# Single and paired changes in a minibinder against PTS sugar transporter subunit IIB

Target, bacterial PTS sugar transporter subunit IIB: MSGTWQLRIDERLIHGQVVLGCCMSSHVRRMVLLDDTIAASEFEQELYSLGIEPEQNLEFLGVAECAERMQSPPPENTMIVMRSPLVALELVQAGAPVQRICIGGLNYRHGSRRLLDYVHVTPEEEVALRELLAAGIALECRQVPASEGTDLSCLL

Starting binder: SSPEDEAKELLKVAAERAQKMKKNGRSLKEIEEKLKEQFARVLKDLPPDEADRLREAYIEMQRKIEKQ

Backbone model:
């Protein structure tokens, strides 16, 4: 049976709570780190691979290739992790069929507005999130993948 | 000293060594291998949050060296 794509925005990309959430879920068998710069750099990929265990089934994709791959269901449940709402918008604009995105963490940066203790958005990120909502994409916040979600549209 | 201060010091030492390697004509690939070796060694002893920050700093350092 084919799997599903599960999308997560997390500025820390892949870290211990994301890895633990995938293991505890038992429904996520693969992870994709979505970042154009990392996907083009063997050095950066190696540094991310060293810090992640278990690291088998970790794949690195850029936006264009990820959008193409998403035209078909994955062979098994796969979590795609990306750094920001801007990348998510690029993915959608590249034609990826996105229905739902989980927001796991966006730290405070200068000019950010706090939506939750773990979610802060710049004006540019807020525009991107509103465009994602306008495209019919469900947005929810979960600090860890197993936690109860909060509807982001109510916070914008 | 705090773990954050130690990570900053390790990053400064790594940056100085990488710049010296570049000035001495070492290839980008050689510099990347040295940076990877240094990070892998330190990763074993860092708390997870510090390891995440140091990884990002090593990546930024290599990106700057590549542009020079």
């Amino acid at each position: 049976m084919s799997g599903t794509w599960q999308l997560r925005i997390d500025e820390r990309l892949i870290h211990g709570q994301v890895v633990l959430g995938c293991c505890m879920s038992s429904h996520v068998r693969r992870m994709v780190l979505l970042d154009d710069t990392i996907a083009a750099s063997e050095f950066e990929q190696e540094l991310y691979s060293l810090g992640i265990e278990p690291e088998q089934n970790l794949e690195f994709l850029g936006v264009a290739e990820c959008a193409e791959r998403m035209q078909s269901p994955p062979p098994e449940n796969t979590m795609i992790v990306m750094r920001s709402p801007l990348v998510a918008l690029e993915l959608v604009q590249a034609g990826a069929p996105v229905q739902r995105i989980c927001i796991g963490g966006l730290n405070y940066r200068h000019g950010s507005r706090r939506l939750l203790d773990y979610v802060h958005v710049t004006p540019e990120e807020e525009v991107a999130l509103r465009e994602l909502l306008a495209a019919g994409i469900a947005l929810e916040c979960r600090q860890v993948p197993a936690s109860e979600g909060t509807d982001l549209s109510c916070l914008l | 000293s705090s773990p954050e201060d130690e990570a900053k010091e390790l990053l400064k030492v790594a940056a100085e060594r990488a710049q010296k390697m570049k000035k001495n004509g070492r290839s980008l690939k050689e510099i990347e291998e040295k940076l990877k070796e240094q990070f892998a060694r330190v990763l074993k002893d860092l708390p997870p949050d510090e390891a995440d920050r140091l990884r990002e700093a090593y990546i930024e350092m290599q990106r700057k060296i590549e542009k020079q």

All complexes described here are models, and all binding outcomes are predicted from them rather than measured.

## N24A

As a variant of the starting design, N24A is predicted to bind the target more strongly, and it becomes the incumbent. This position in binder helix 1 makes no persistent target contact with either side chain, so contacts do not explain the gain. Alanine favors helices more than asparagine does and may help the binder's own fold.

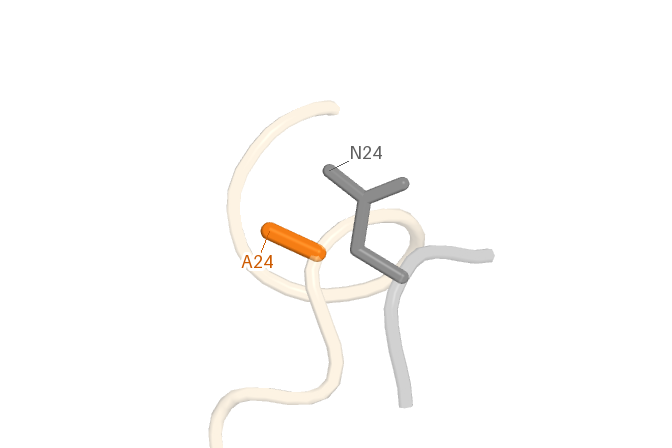
N24A, with no target residue near enough to draw; close-ups show old side chains in gray, new ones in orange and target residues in blue. In every panel, a dashed line is a polar contact in that particular model; some don't hold up in repeat predictions, and the text doesn't count them.

## L35P

After L35P, the predicted affinity is far lower. L35, in binder helix 2, rests against target F43, whereas the mutant has no reliably modeled binding mode. Proline removes leucine's hydrophobic reach and a backbone hydrogen-bond donor, probably distorting the helix.

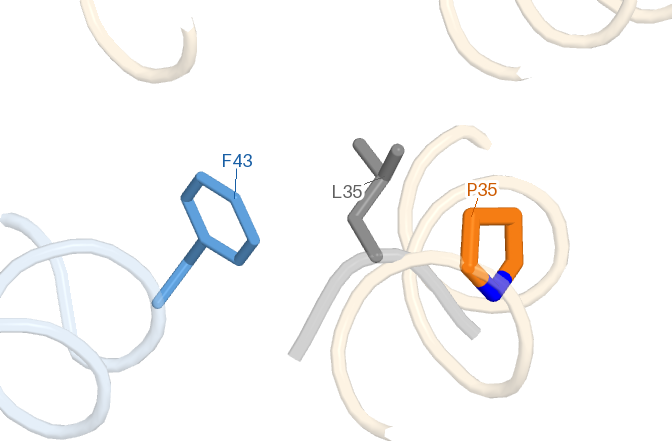
L35P beside target F43.

## E56Y

Should the binder carry E56Y, its affinity is expected to fall sharply. E56, in binder helix 3, hydrogen-bonds to target Y48 and forms a salt bridge with target R83. The mutant cannot be placed with confidence, perhaps because an aromatic ring is too bulky for this site.

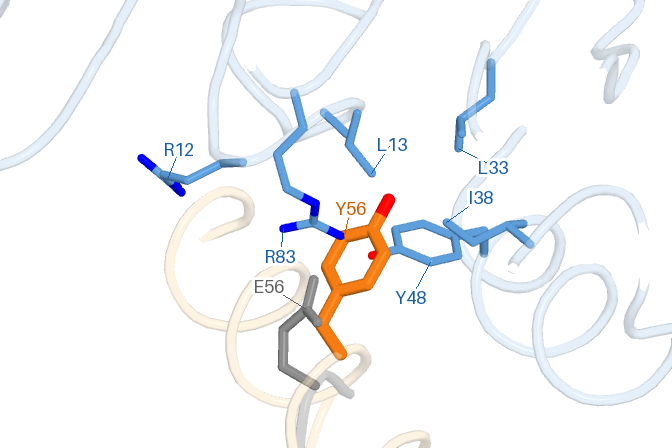
E56Y overlaid on the incumbent's pose, with target R12, L13, L33, I38, Y48 and R83.

## R63N

As a variant of the incumbent, R63N is predicted to be a much weaker binder. R63, in binder helix 3, forms a salt bridge with target E44. Asparagine is short and neutral, so it presumably cannot replace that link, and the modeled complex becomes uncertain.

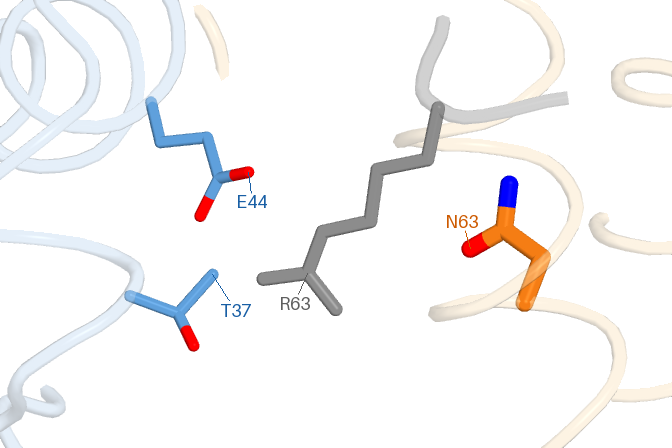
R63N overlaid on the incumbent's pose, with target T37 and E44.

## K36S

After K36S, the computed affinity is much lower. K36, in binder helix 2, lies against target E46 and L47 and pairs its charge with E46. Serine offers neither the long aliphatic stem nor the positive tip, which may be why no dependable pose emerges. Binder E33 also sits near target E46, and the lysine may offset their repulsion.

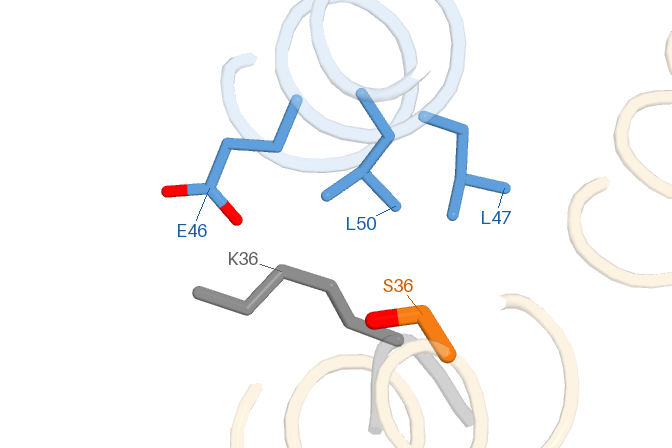
K36S overlaid on the incumbent's pose, with target E46, L47 and L50.

## I59L/R63K

Should the binder carry I59L/R63K, its affinity is predicted to drop steeply. In binder helix 3, I59 presses against target E44 and Y48, while R63 pairs with that same E44. Both changes are conservative, yet the mutant's placement is unresolved. This mutant alone cannot show which is responsible.

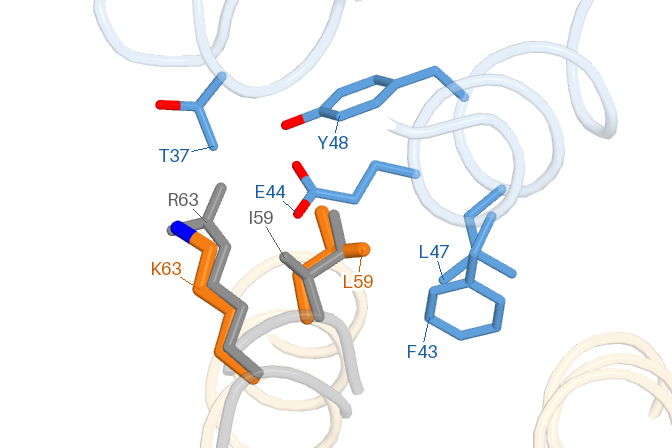
I59L/R63K overlaid on the incumbent's pose, with target T37, F43, E44, L47 and Y48.

## R55N

The R55N variant of the incumbent is modeled as a far weaker binder. R55, in binder helix 3, hydrogen-bonds to the backbone of target L47 and lies along target L47 and Y48. Asparagine is probably too short to do both jobs, and the mutant has no well-defined position on the target.

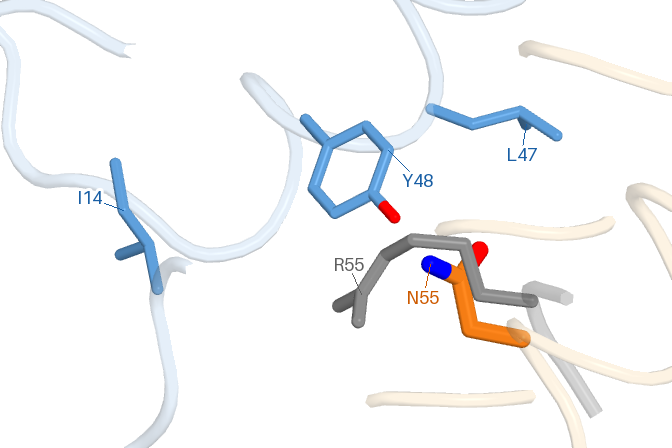
R55N overlaid on the incumbent's pose, with target I14, L47 and Y48.

## D49E/Q62E

After D49E/Q62E, the expected affinity is far lower, and the docking is unreliable. In binder helix 3, D49 forms a salt bridge with target R12, and Q62 leans on target F43. D49E preserves charge, whereas Q62E puts a new negative charge by the aromatic ring and near target E44. That makes Q62E the likelier cause, although neither change is isolated.

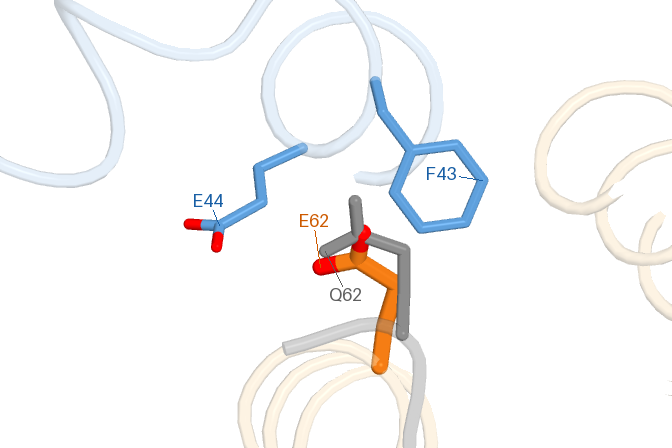
Q62E beside target F43 and E44.

## L43I

Should the binder carry L43I, its predicted affinity holds roughly steady, and the incumbent stays. L43, in binder helix 2, sits against target L50, which isoleucine only grazes. Close packing between these two residues appears dispensable.

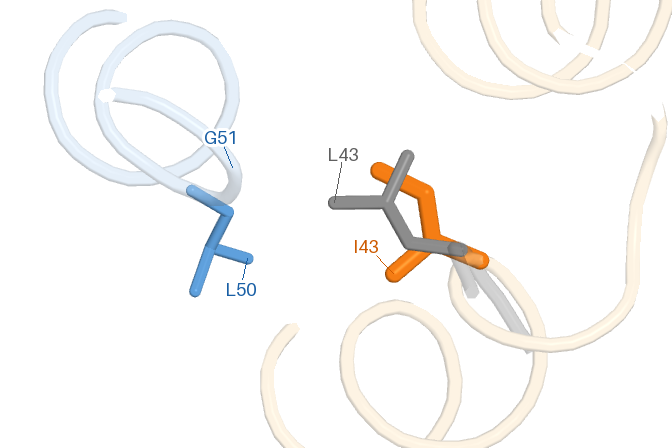
L43I beside target L50 and G51.

## R63K

As a variant of the incumbent, R63K is predicted to bind far more weakly, with no trustworthy pose. This change alone is therefore enough to account for the I59L/R63K result. Lysine keeps the positive charge, so the binder's salt bridge with target E44 seems to need arginine's extra reach or its broad, hydrogen-bonding guanidinium group.

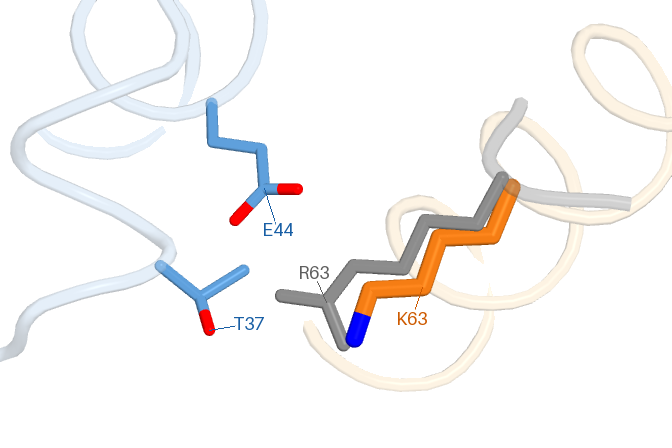
R63K overlaid on the incumbent's pose, with target T37 and E44.

## F39Y

After F39Y, the modeled affinity is higher, and this mutant becomes the incumbent. F39, in binder helix 2, contacts target L47 and L50, while tyrosine keeps only L47. Elsewhere, binder A40 leaves target L50, binder L43 gains target G51, and binder R55 moves its hydrogen bond from the backbone of target L47 to that of I14. The added hydroxyl has no evident target partner, so the benefit may come from this reseating.

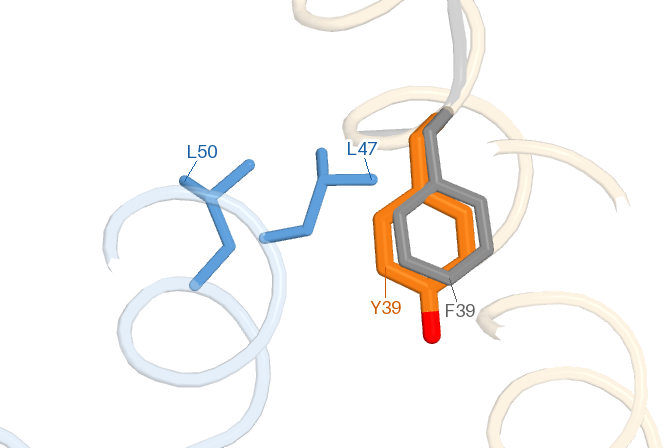
F39Y beside target L47 and L50.

## D49Q

Should the binder carry D49Q, its affinity is expected to stay about the same, so the change is not kept. In the current incumbent, D49 only brushes target R12, and glutamine does likewise. There seems to be little interaction for a neutral side chain to lose.

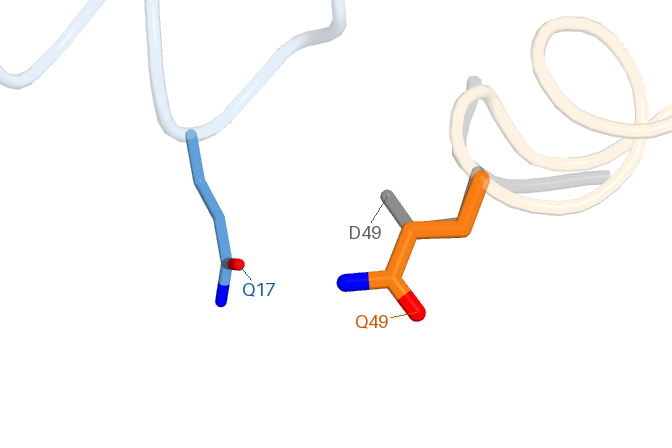
D49Q beside target Q17.

## R63L

R63L makes the incumbent a much weaker binder by prediction. Leucine suits a helix but cannot replace the salt bridge to target E44, and the complex is no longer modeled convincingly. Hydrophobic bulk appears to be no substitute for arginine here.

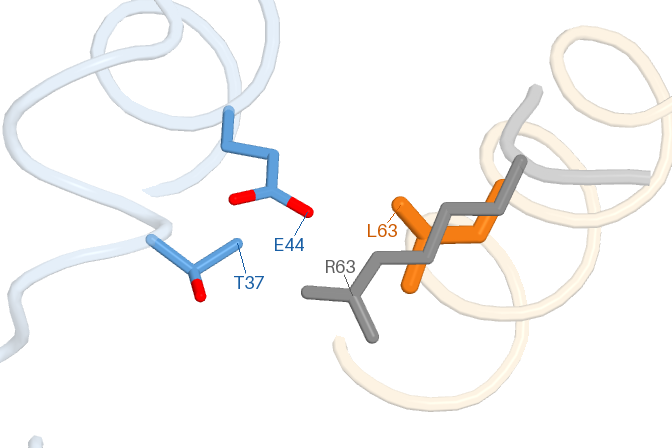
R63L beside target T37 and E44.

## R63E

After R63E, the predicted affinity is far lower, and the binding mode is uncertain. The change replaces the binder's salt bridge to target E44 with a potentially repulsive pair of acids. Since neutral residues and lysine also fare badly, losing arginine is probably sufficient explanation.

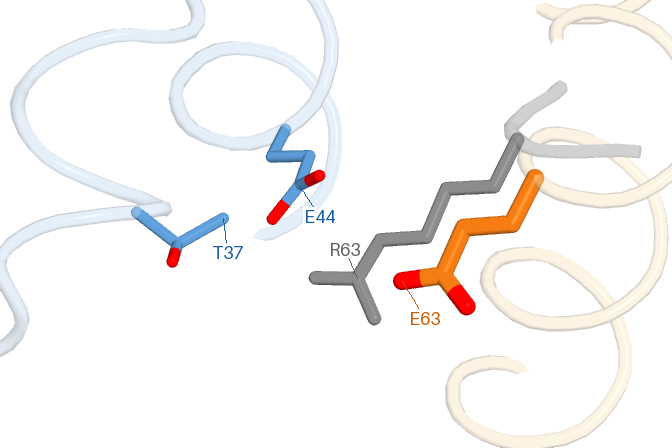
R63E overlaid on the incumbent's pose, with target T37 and E44.

## E56D/Q62M

Should the binder carry E56D/Q62M, its affinity is predicted to rise, and this mutant becomes the incumbent. The shorter D56 gives up the hydrogen bond to target Y48 and the salt bridge to target R83, keeping only a marginal contact with Y48. M62 meets target F43 as glutamine does, but with a nonpolar side chain that plausibly suits the ring better. Binder Y39 and A40 regain target L50, and binder R63 adds contact with target T37.

Neither change can be credited separately. The polar bonds of binder E56 are evidently dispensable in this pairing, which supports bulk as the problem with E56Y.

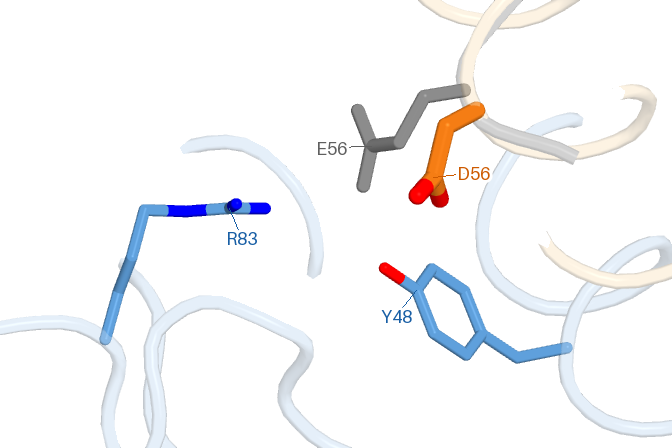
E56D beside target Y48 and R83.

## I59L

As a variant of the incumbent, I59L is predicted to be a weaker binder and is not kept. Leucine retains isoleucine's contacts with target E44 and Y48 and adds target F43 and L47. The broader contact does not explain the loss, though isoleucine's β-branched shape may fit better between the two proteins.

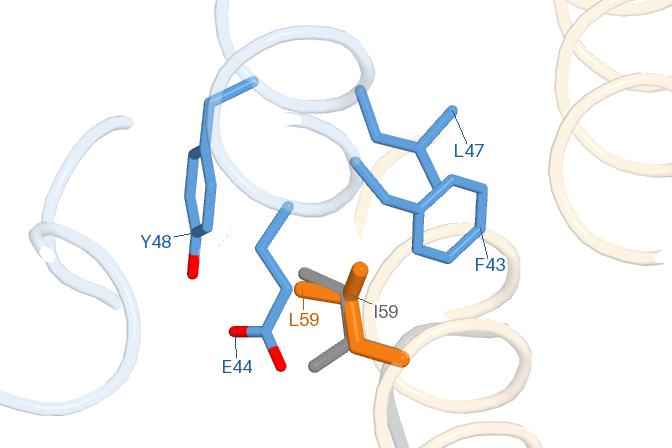
I59L beside target F43, E44, L47 and Y48.

## D49Q

After D49Q, now made on the incumbent carrying E56D/Q62M, the computed affinity is essentially unchanged, and the incumbent stands. This time binder D49 does form a salt bridge with target R12, which glutamine reduces to a glancing contact. The bridge appears to contribute little, perhaps because binder D52 also pairs with R12.

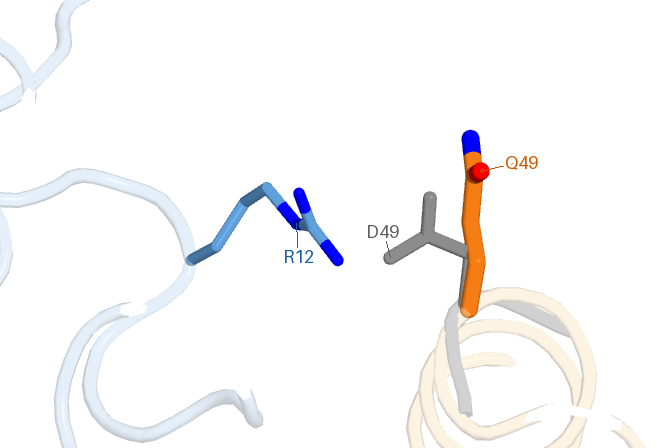
D49Q beside target R12.

## The best design and what the target favors

The best design carries N24A/F39Y/E56D/Q62M. It is predicted to bind far more strongly than the starting design, through a confidently modeled interface.

Final binder: SSPEDEAKELLKVAAERAQKMKKAGRSLKEIEEKLKEQYARVLKDLPPDEADRLRDAYIEMMRKIEKQ

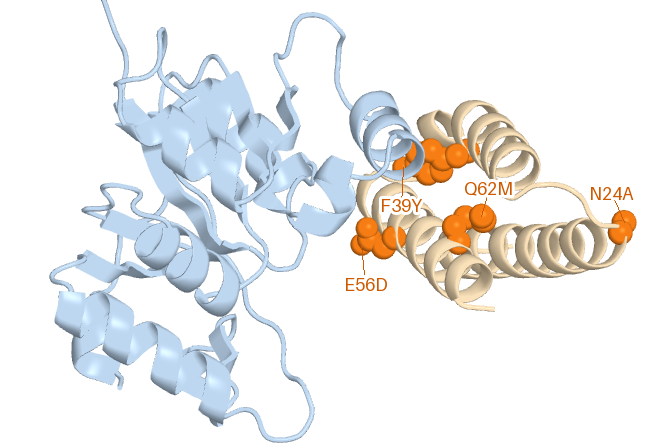
The final complex, with the target in pale blue, the binder in pale orange and side chains that differ from the start as orange spheres.

The predictions favor binder helices 2 and 3 gripping the helical target surface from F43 to L50, with long basic side chains anchoring them. Binder R63 pairs with target E44, and asparagine, lysine, leucine and glutamate all fail to replace it. Binder K36 pairs with target E46 and covers L47. Binder R55 spans target L47 and Y48 and reaches the backbone of I14. Shortening either K36 or R55 carries a large predicted cost.

The target's hydrophobic residues call for well-fitted partners. Binder L35 and M62 meet target F43, binder Y39 is favored over phenylalanine against target L47 and L50, and binder I59 is favored over leucine against target E44 and Y48. The support for M62 and D56 applies only to the pair. Binder positions 43 and 49 tolerate isoleucine and glutamine, respectively, and alanine is favored at 24, away from the target.

The predictions argue against proline at binder position 35, a bulky aromatic at 56 and, less certainly, an acid at 62. They also caution against assuming that a similar side chain is interchangeable or that more contacts mean a higher predicted affinity.